Tuning a helical minibinder against an HD domain-containing protein

The binder covers a patch of loops and helices on its target, an HD domain-containing protein. One loop runs from Asp21 to Gly26, another from Asp69 to Lys74, and a third carries Arg109 and Ser111. Beside them, helices present Leu142, Lys146, Arg147 and Trp157, along with the basic trio of Lys161, Arg164 and Lys168.

Target sequence: MNSVELIQFISNIVEEQSKKDTNVFGYEGWVYHVTTVVKYAKLLAERLGADKEIVEISALLHDYASVKDPSMYKEHHIYGAIEAEKILKDFNYPEERINKVKECIIQHRGSVPLEKTTKESICVASADAMAHIDQIPSLLHLVYYKRNMEVRDGANWVSEKIERSWNKLCPEAKEIIKSKYESAKIVLKG

Starting binder, 65 residues: SRRRRRIRRRLREIFERLFQAYREDKNNPNSSDDDIDDLFFVAELVLQRLGKYGGSEYYYSLLYN

The binder meets this surface with two helices. Every mutation below is in the binder, and each mutant is compared with its parent, the best design up to that point. All structures and binding outcomes here are computed predictions, with no measured affinities behind them.

1. The pair L18K and E44M is predicted to impair binding. In the first helix, Leu18 only grazes the target, and lysine there settles against the target's Ser71. In the second, Glu44 forms a salt bridge with the target's Arg147; methionine touches that arginine and Lys146 but cannot pair with their charges. The binder's Asp38 also loses its bridge to the target's Lys161, so weaker charge pairing is a plausible cause. The starting design remains the parent.

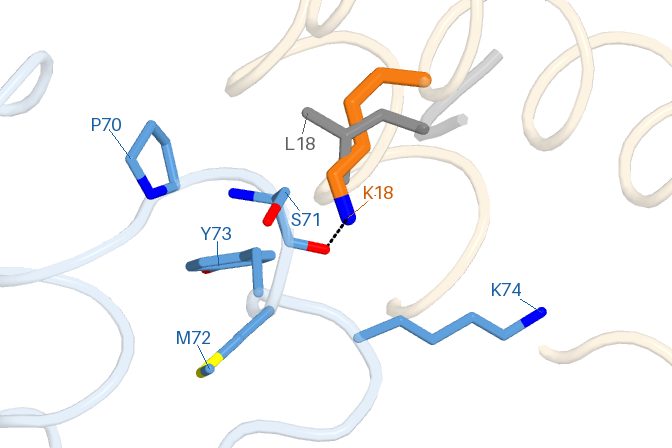
L18K beside target residues Pro70 to Lys74, with the old side chain in gray, the new one in orange and the target in blue. The close-ups each come from a single predicted structure, whose polar contacts are dashed; the text counts only contacts that most of the models share.

2. Together, D37E, F41I and Y53F are predicted to improve binding. Glu37, a carbon longer than aspartate, trades a salt bridge with the target's Arg164 for a hydrogen bond to Trp157. The smaller, branched Ile41 lies against the target's Arg147 and Trp157, whereas phenylalanine faced Phe25 and Leu142. Phe53 meets the target's Asp21, as the binder's Arg3 and Ile7 now do too. The gain cannot be divided among the three mutations, and all are carried forward.

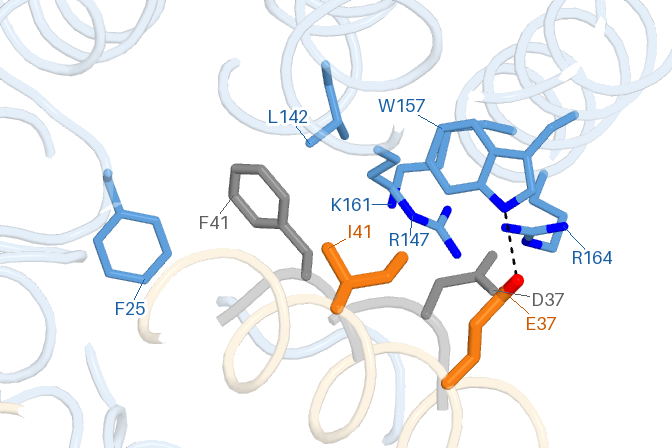
F41I and D37E among the target's Phe25, Leu142, Arg147, Trp157 and Arg164.

3. D38W with R49Q is predicted to destabilize the complex. Tryptophan keeps Asp38's contact with the target's Tyr73 and reaches Trp157, but the binder's Glu37 stops resting on that ring. Arg49 hydrogen-bonds to the target backbone at Asn23, while the shorter glutamine bonds at Asp21 instead. Crowding near the target's Trp157 or the altered hold on the loop could be responsible. Neither mutation is kept.

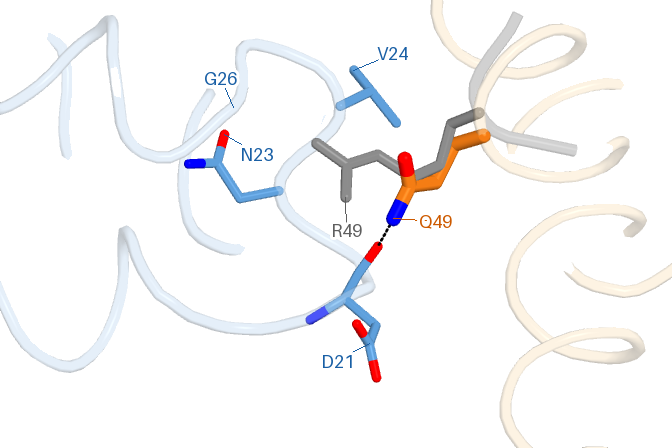
R49Q next to the target's Asp21, Asn23, Val24 and Gly26.

4. A mutant carrying I7H, R49L and F53Y is also predicted to bind less well. Leu49 touches the target's Thr22 and Val24, but its side chain cannot donate a hydrogen bond to the Asn23 backbone. His7 and Tyr53 largely give up the contacts that isoleucine and phenylalanine make with the target's Asp21. All three changes involve the same loop, which suggests that a looser grip on it is costly. The parent stays.

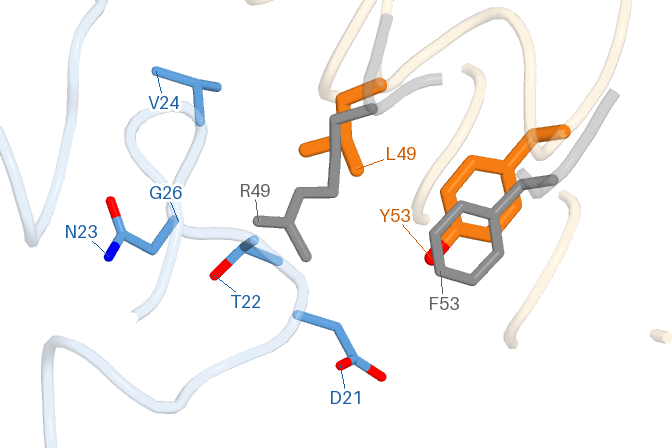
R49L and F53Y along the target loop from Asp21 to Gly26.

5. Combining L11A, L39F and R49S is predicted to impair binding severely. In the parent, Leu11 rests on the target's Thr22, Leu39 leans on Lys74, and Arg49 bonds to the Asn23 backbone. Two of these side chains shrink and the other becomes a bulky ring. The mutant cannot be placed reliably on the target, so there are no new contacts to explain the loss, and it is dropped.

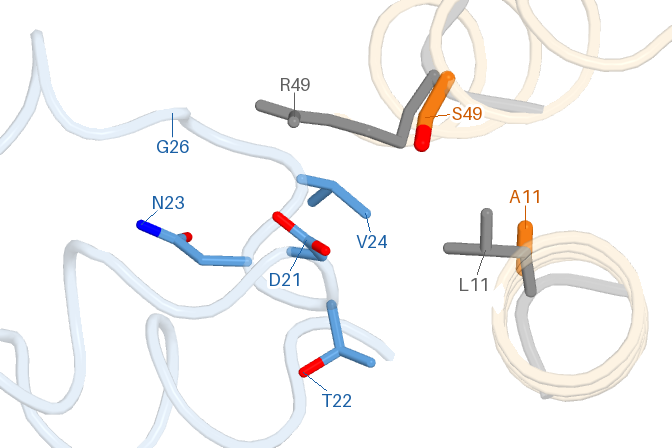
R49S and L11A, shown with the target's Asp21, Thr22, Asn23 and Val24.

6. L39F returns alongside L45M, and the pair is predicted to destabilize the complex. Phe39 contacts the target's Tyr73 in place of Lys74. Met45 keeps leucine's hydrophobic seat on the target's Val24 and Phe25, but touches Leu142 instead of Lys146. The first helix gains polar contacts while losing some packing, and the binder's Asp34 loses its bridge to the target's Arg164. These mixed changes point to no single cause, and both leucines stay.

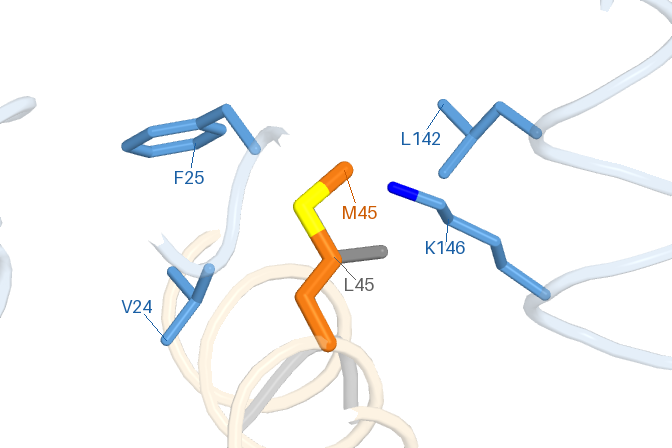
L45M near the target's Val24, Phe25, Leu142 and Lys146.

7. With E37L and V42P, the predicted damage to binding is large. The parent's Glu37 hydrogen-bonds to the target's Trp157, and its Val42 nestles against Phe25 and Tyr73. No trustworthy bound arrangement emerges for the mutant, so any explanation rests on general chemistry: leucine removes a charge near a basic surface, and proline tends to break a helix. Both are discarded.

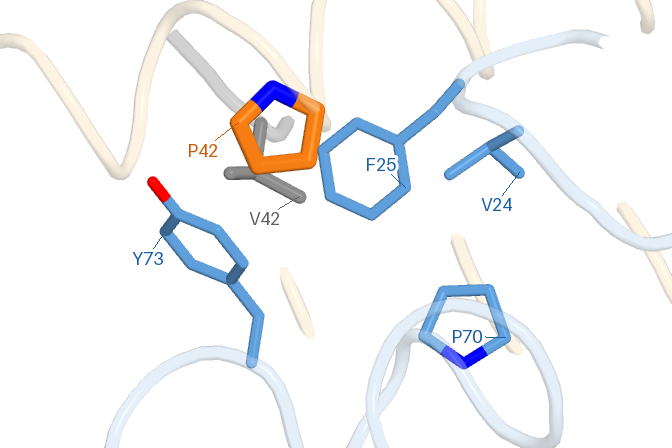
V42P with the target's Val24, Phe25, Pro70 and Tyr73.

8. The trio L11R, D35N and I41F is predicted to weaken binding. Arg11 exchanges leucine's contact with the target's Thr22 for a hydrogen bond to the Asp21 backbone. Asn35 reduces a salt bridge with the target's Arg109 to a neutral hydrogen bond. Phe41 turns back toward the target's Phe25 and Leu142, and the binder's Arg3 and Ile7 leave the target's Asp21. This partly recreates the starting interface, hinting that position 41 influences how the whole binder sits. The parent is unchanged.

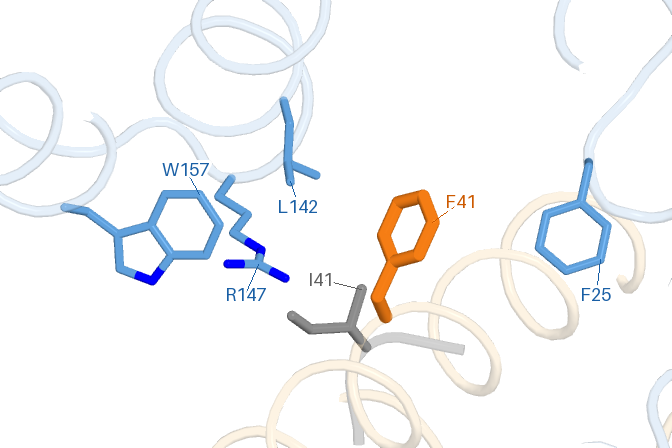
I41F among the target's Phe25, Leu142, Arg147 and Trp157.

9. A21D and D34E are predicted to stabilize the complex. The binder's Ala21 has no lasting contact in the parent, whereas aspartate there lies against the target's Lys74. Glu34, at the start of the second helix, keeps the bridge to the target's Arg164, adds one to Lys168 and touches Ser111. Added negative charge and longer reach would both suit this basic surface. This mutant becomes the parent.

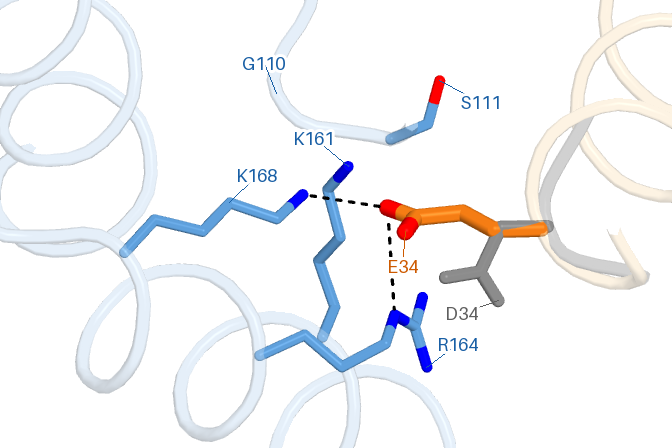
D34E facing the target's Ser111, Lys161, Arg164 and Lys168.

10. R3S, D21A and V42M leave predicted binding about the same. Ser3 gives up arginine's salt bridge with the target's Asp21, and the binder's restored Ala21 only brushes the target's Lys74. Met42 retains valine's contacts with the target's Phe25 and Tyr73 and extends to Pro70. Either the lost contacts matter little or the extra packing offsets them. The parent is retained.

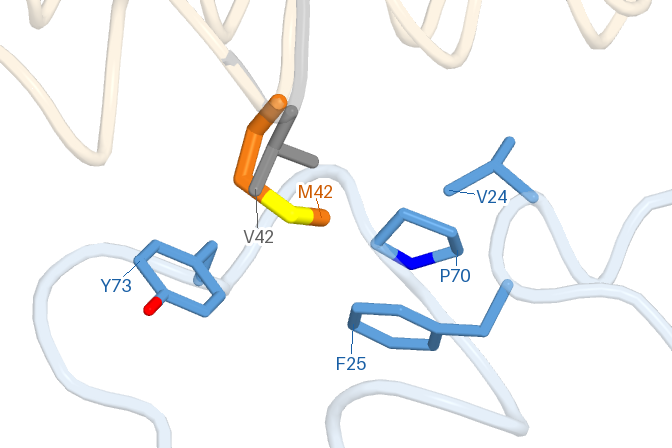
V42M beside the target's Val24, Phe25, Pro70 and Tyr73.

11. E24R, L39Y and I41Y together are predicted to destabilize the complex greatly. Arg24 loses glutamate's faint contact with the target's Lys74 and brings a like charge to that area. Tyr39 touches the target's Tyr73 and Lys74, while the binder's Asp21 and Asp25 stop lying against that lysine. Tyr41 abandons the target's Arg147 and Trp157 for Leu142. The rings may be too bulky for the leucine and isoleucine sites, and none of the three mutations is adopted.

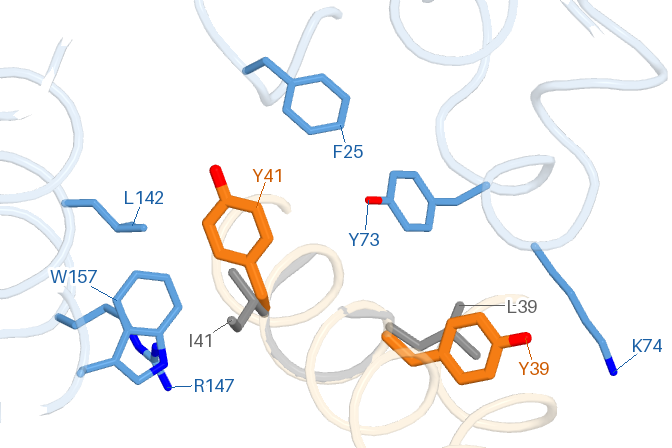
I41Y and L39Y with the target's Tyr73, Lys74, Leu142, Arg147 and Trp157.

12. I7V and E37D make no clear difference to predicted binding. Valine still touches the target's Asp21, as isoleucine does. Asp37 loses the hydrogen bond to the target's Trp157 and finds no consistent partner, so that bond appears dispensable, at least while the position stays acidic. The parent keeps Ile7 and Glu37.

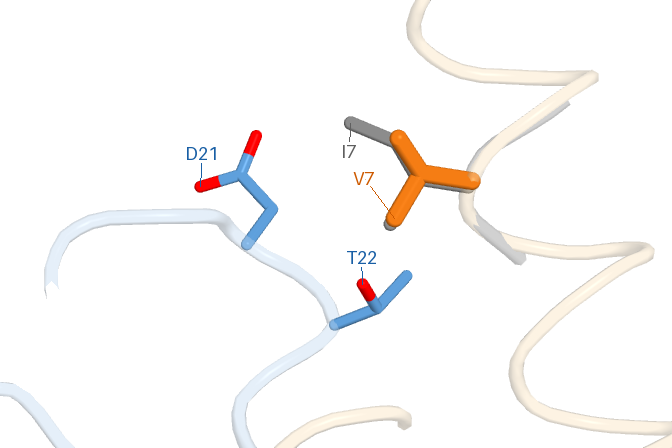
I7V next to the target's Asp21 and Thr22.

13. Pairing V42I with R49G is predicted to impair binding. Ile42 meets the target's Phe25 and Tyr73 just as valine does. Gly49 has no side chain to replace arginine's hydrogen bonds to the target backbone at Asp21 and Asn23, and glycine also favors helices poorly. Nearby, the binder's Leu45 slips off the target's Phe25. Losing the arginine seems the likelier cause, though it is not tested alone. The mutant is set aside.

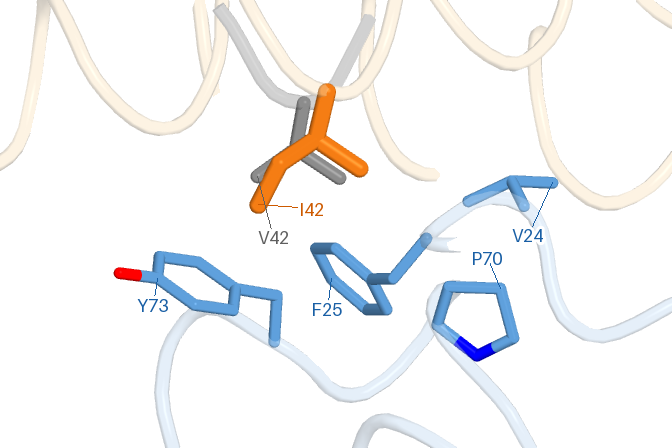
V42I near the target's Val24, Phe25, Pro70 and Tyr73.

14. For E37A, L39A and F53M, the prediction is a steep loss of binding. None of the new side chains holds a stable contact, where the old ones reach the target's Trp157, Lys74 and Asp21, respectively. Since mutant 12 tolerates losing the Trp157 hydrogen bond, the missing charge or the lost packing is a more plausible explanation. The parent stands.

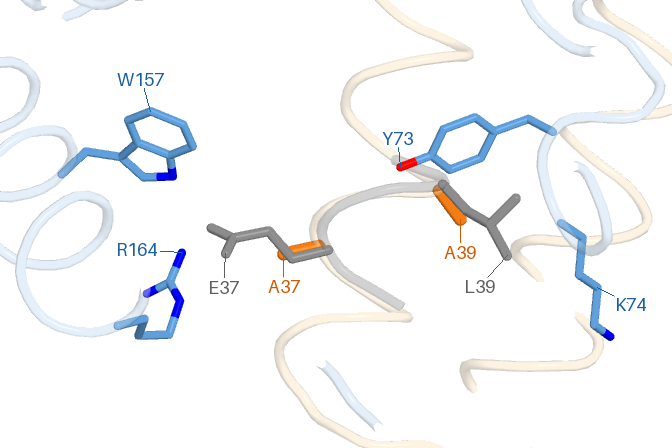
E37A and L39A with the target's Tyr73, Lys74, Trp157 and Arg164.

15. I41Y plus V42I is predicted to destabilize the complex sharply. Ile42 again preserves the contacts with the target's Phe25 and Tyr73, while Tyr41 again leaves Arg147 and Trp157 for Leu142. The binder's Glu34 also loses its bridge to the target's Arg164. Both mutants containing Tyr41 fare very poorly, making it the main suspect, although Ile42 is not cleared. Neither is carried forward.

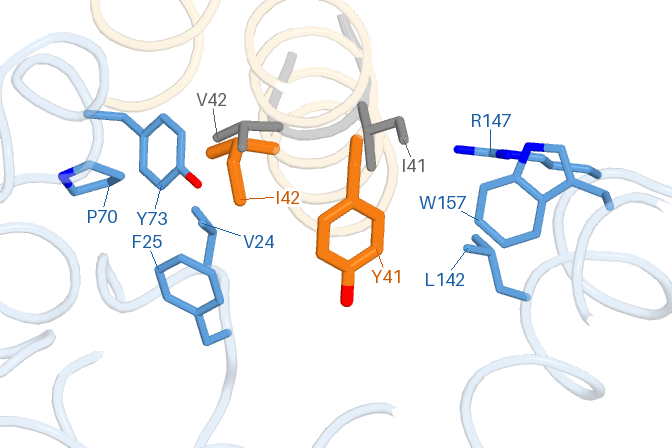
V42I and I41Y among the target's Phe25, Tyr73, Leu142, Arg147 and Trp157.

16. R3Y, R23Q and V46T are predicted to improve binding. Tyr3 replaces the salt bridge to the target's Asp21 with a hydrogen bond. Position 23 makes no persistent contact as either arginine or glutamine, and Thr46 sits on the target's Val24 much as valine does. The binder's Glu37 settles back onto the target's Trp157. The contacts do not clearly explain the gain, though shedding two positive charges may help against a basic surface. All three mutations are kept.

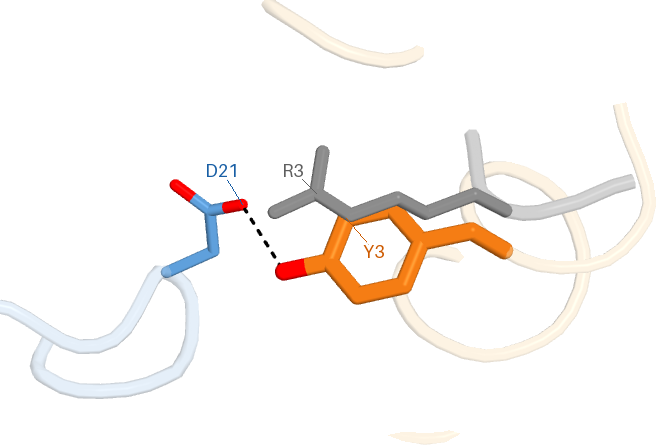
R3Y beside the target's Asp21.

Mutant 16 is the best design overall. It is predicted to bind far better than the starting design, and its interface is modelled with confidence. It accumulates R3Y, A21D, R23Q, D34E, D37E, F41I, V46T and Y53F.

Final binder: SRYRRRIRRRLREIFERLFQDYQEDKNNPNSSDEDIEDLFIVAELTLQRLGKFGGSEYYYSLLYN

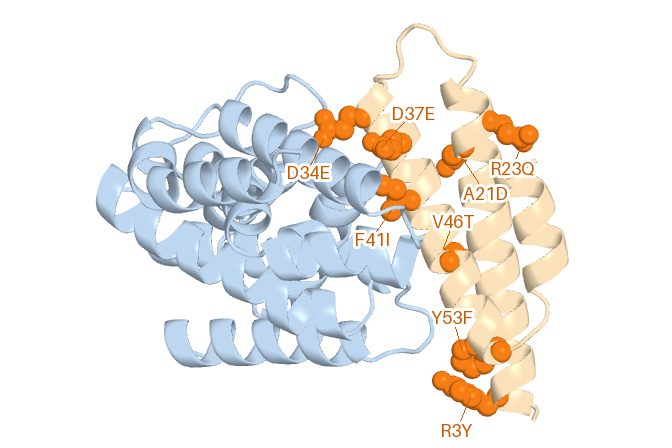
The whole final complex, with the target in pale blue, the binder in pale orange and side chains that differ from the start as orange spheres.

So what does this target want? Mutations always come in groups, so preferences at single positions are inferences. The predictions favor acidic binder residues opposite the target's basic ones: Glu34 for Lys161, Arg164 and Lys168, Asp35 for Arg109, Glu44 for Arg147 and Asp25 for Lys74. Binder position 37, beside the target's Trp157, appears to accept either glutamate or aspartate.

For packing, they favor aliphatic side chains in the second helix: Leu39 on the target's Lys74, Ile41 on Arg147 and Trp157, Val42 (or perhaps methionine) on Phe25 and Tyr73, and Leu45 on Val24 and Phe25. The target's loop around Asp21 is best served by the binder's Arg49, which bonds to its backbone, supported by Phe53 and isoleucine or valine at position 7, with Tyr3 adding a hydrogen bond in the best design. Along the first helix, the binder's Arg10 pairs with the target's Asp69, and Ile14 covers Pro70 and Ser71.

The predictions argue against aromatic rings at binder positions 38, 39 and 41, trimming Leu39 to alanine, proline at 42, neutralizing the acids at 35, 37 or 44, and replacing Arg49, since every mutant containing one of those changes is predicted to bind less well than its parent.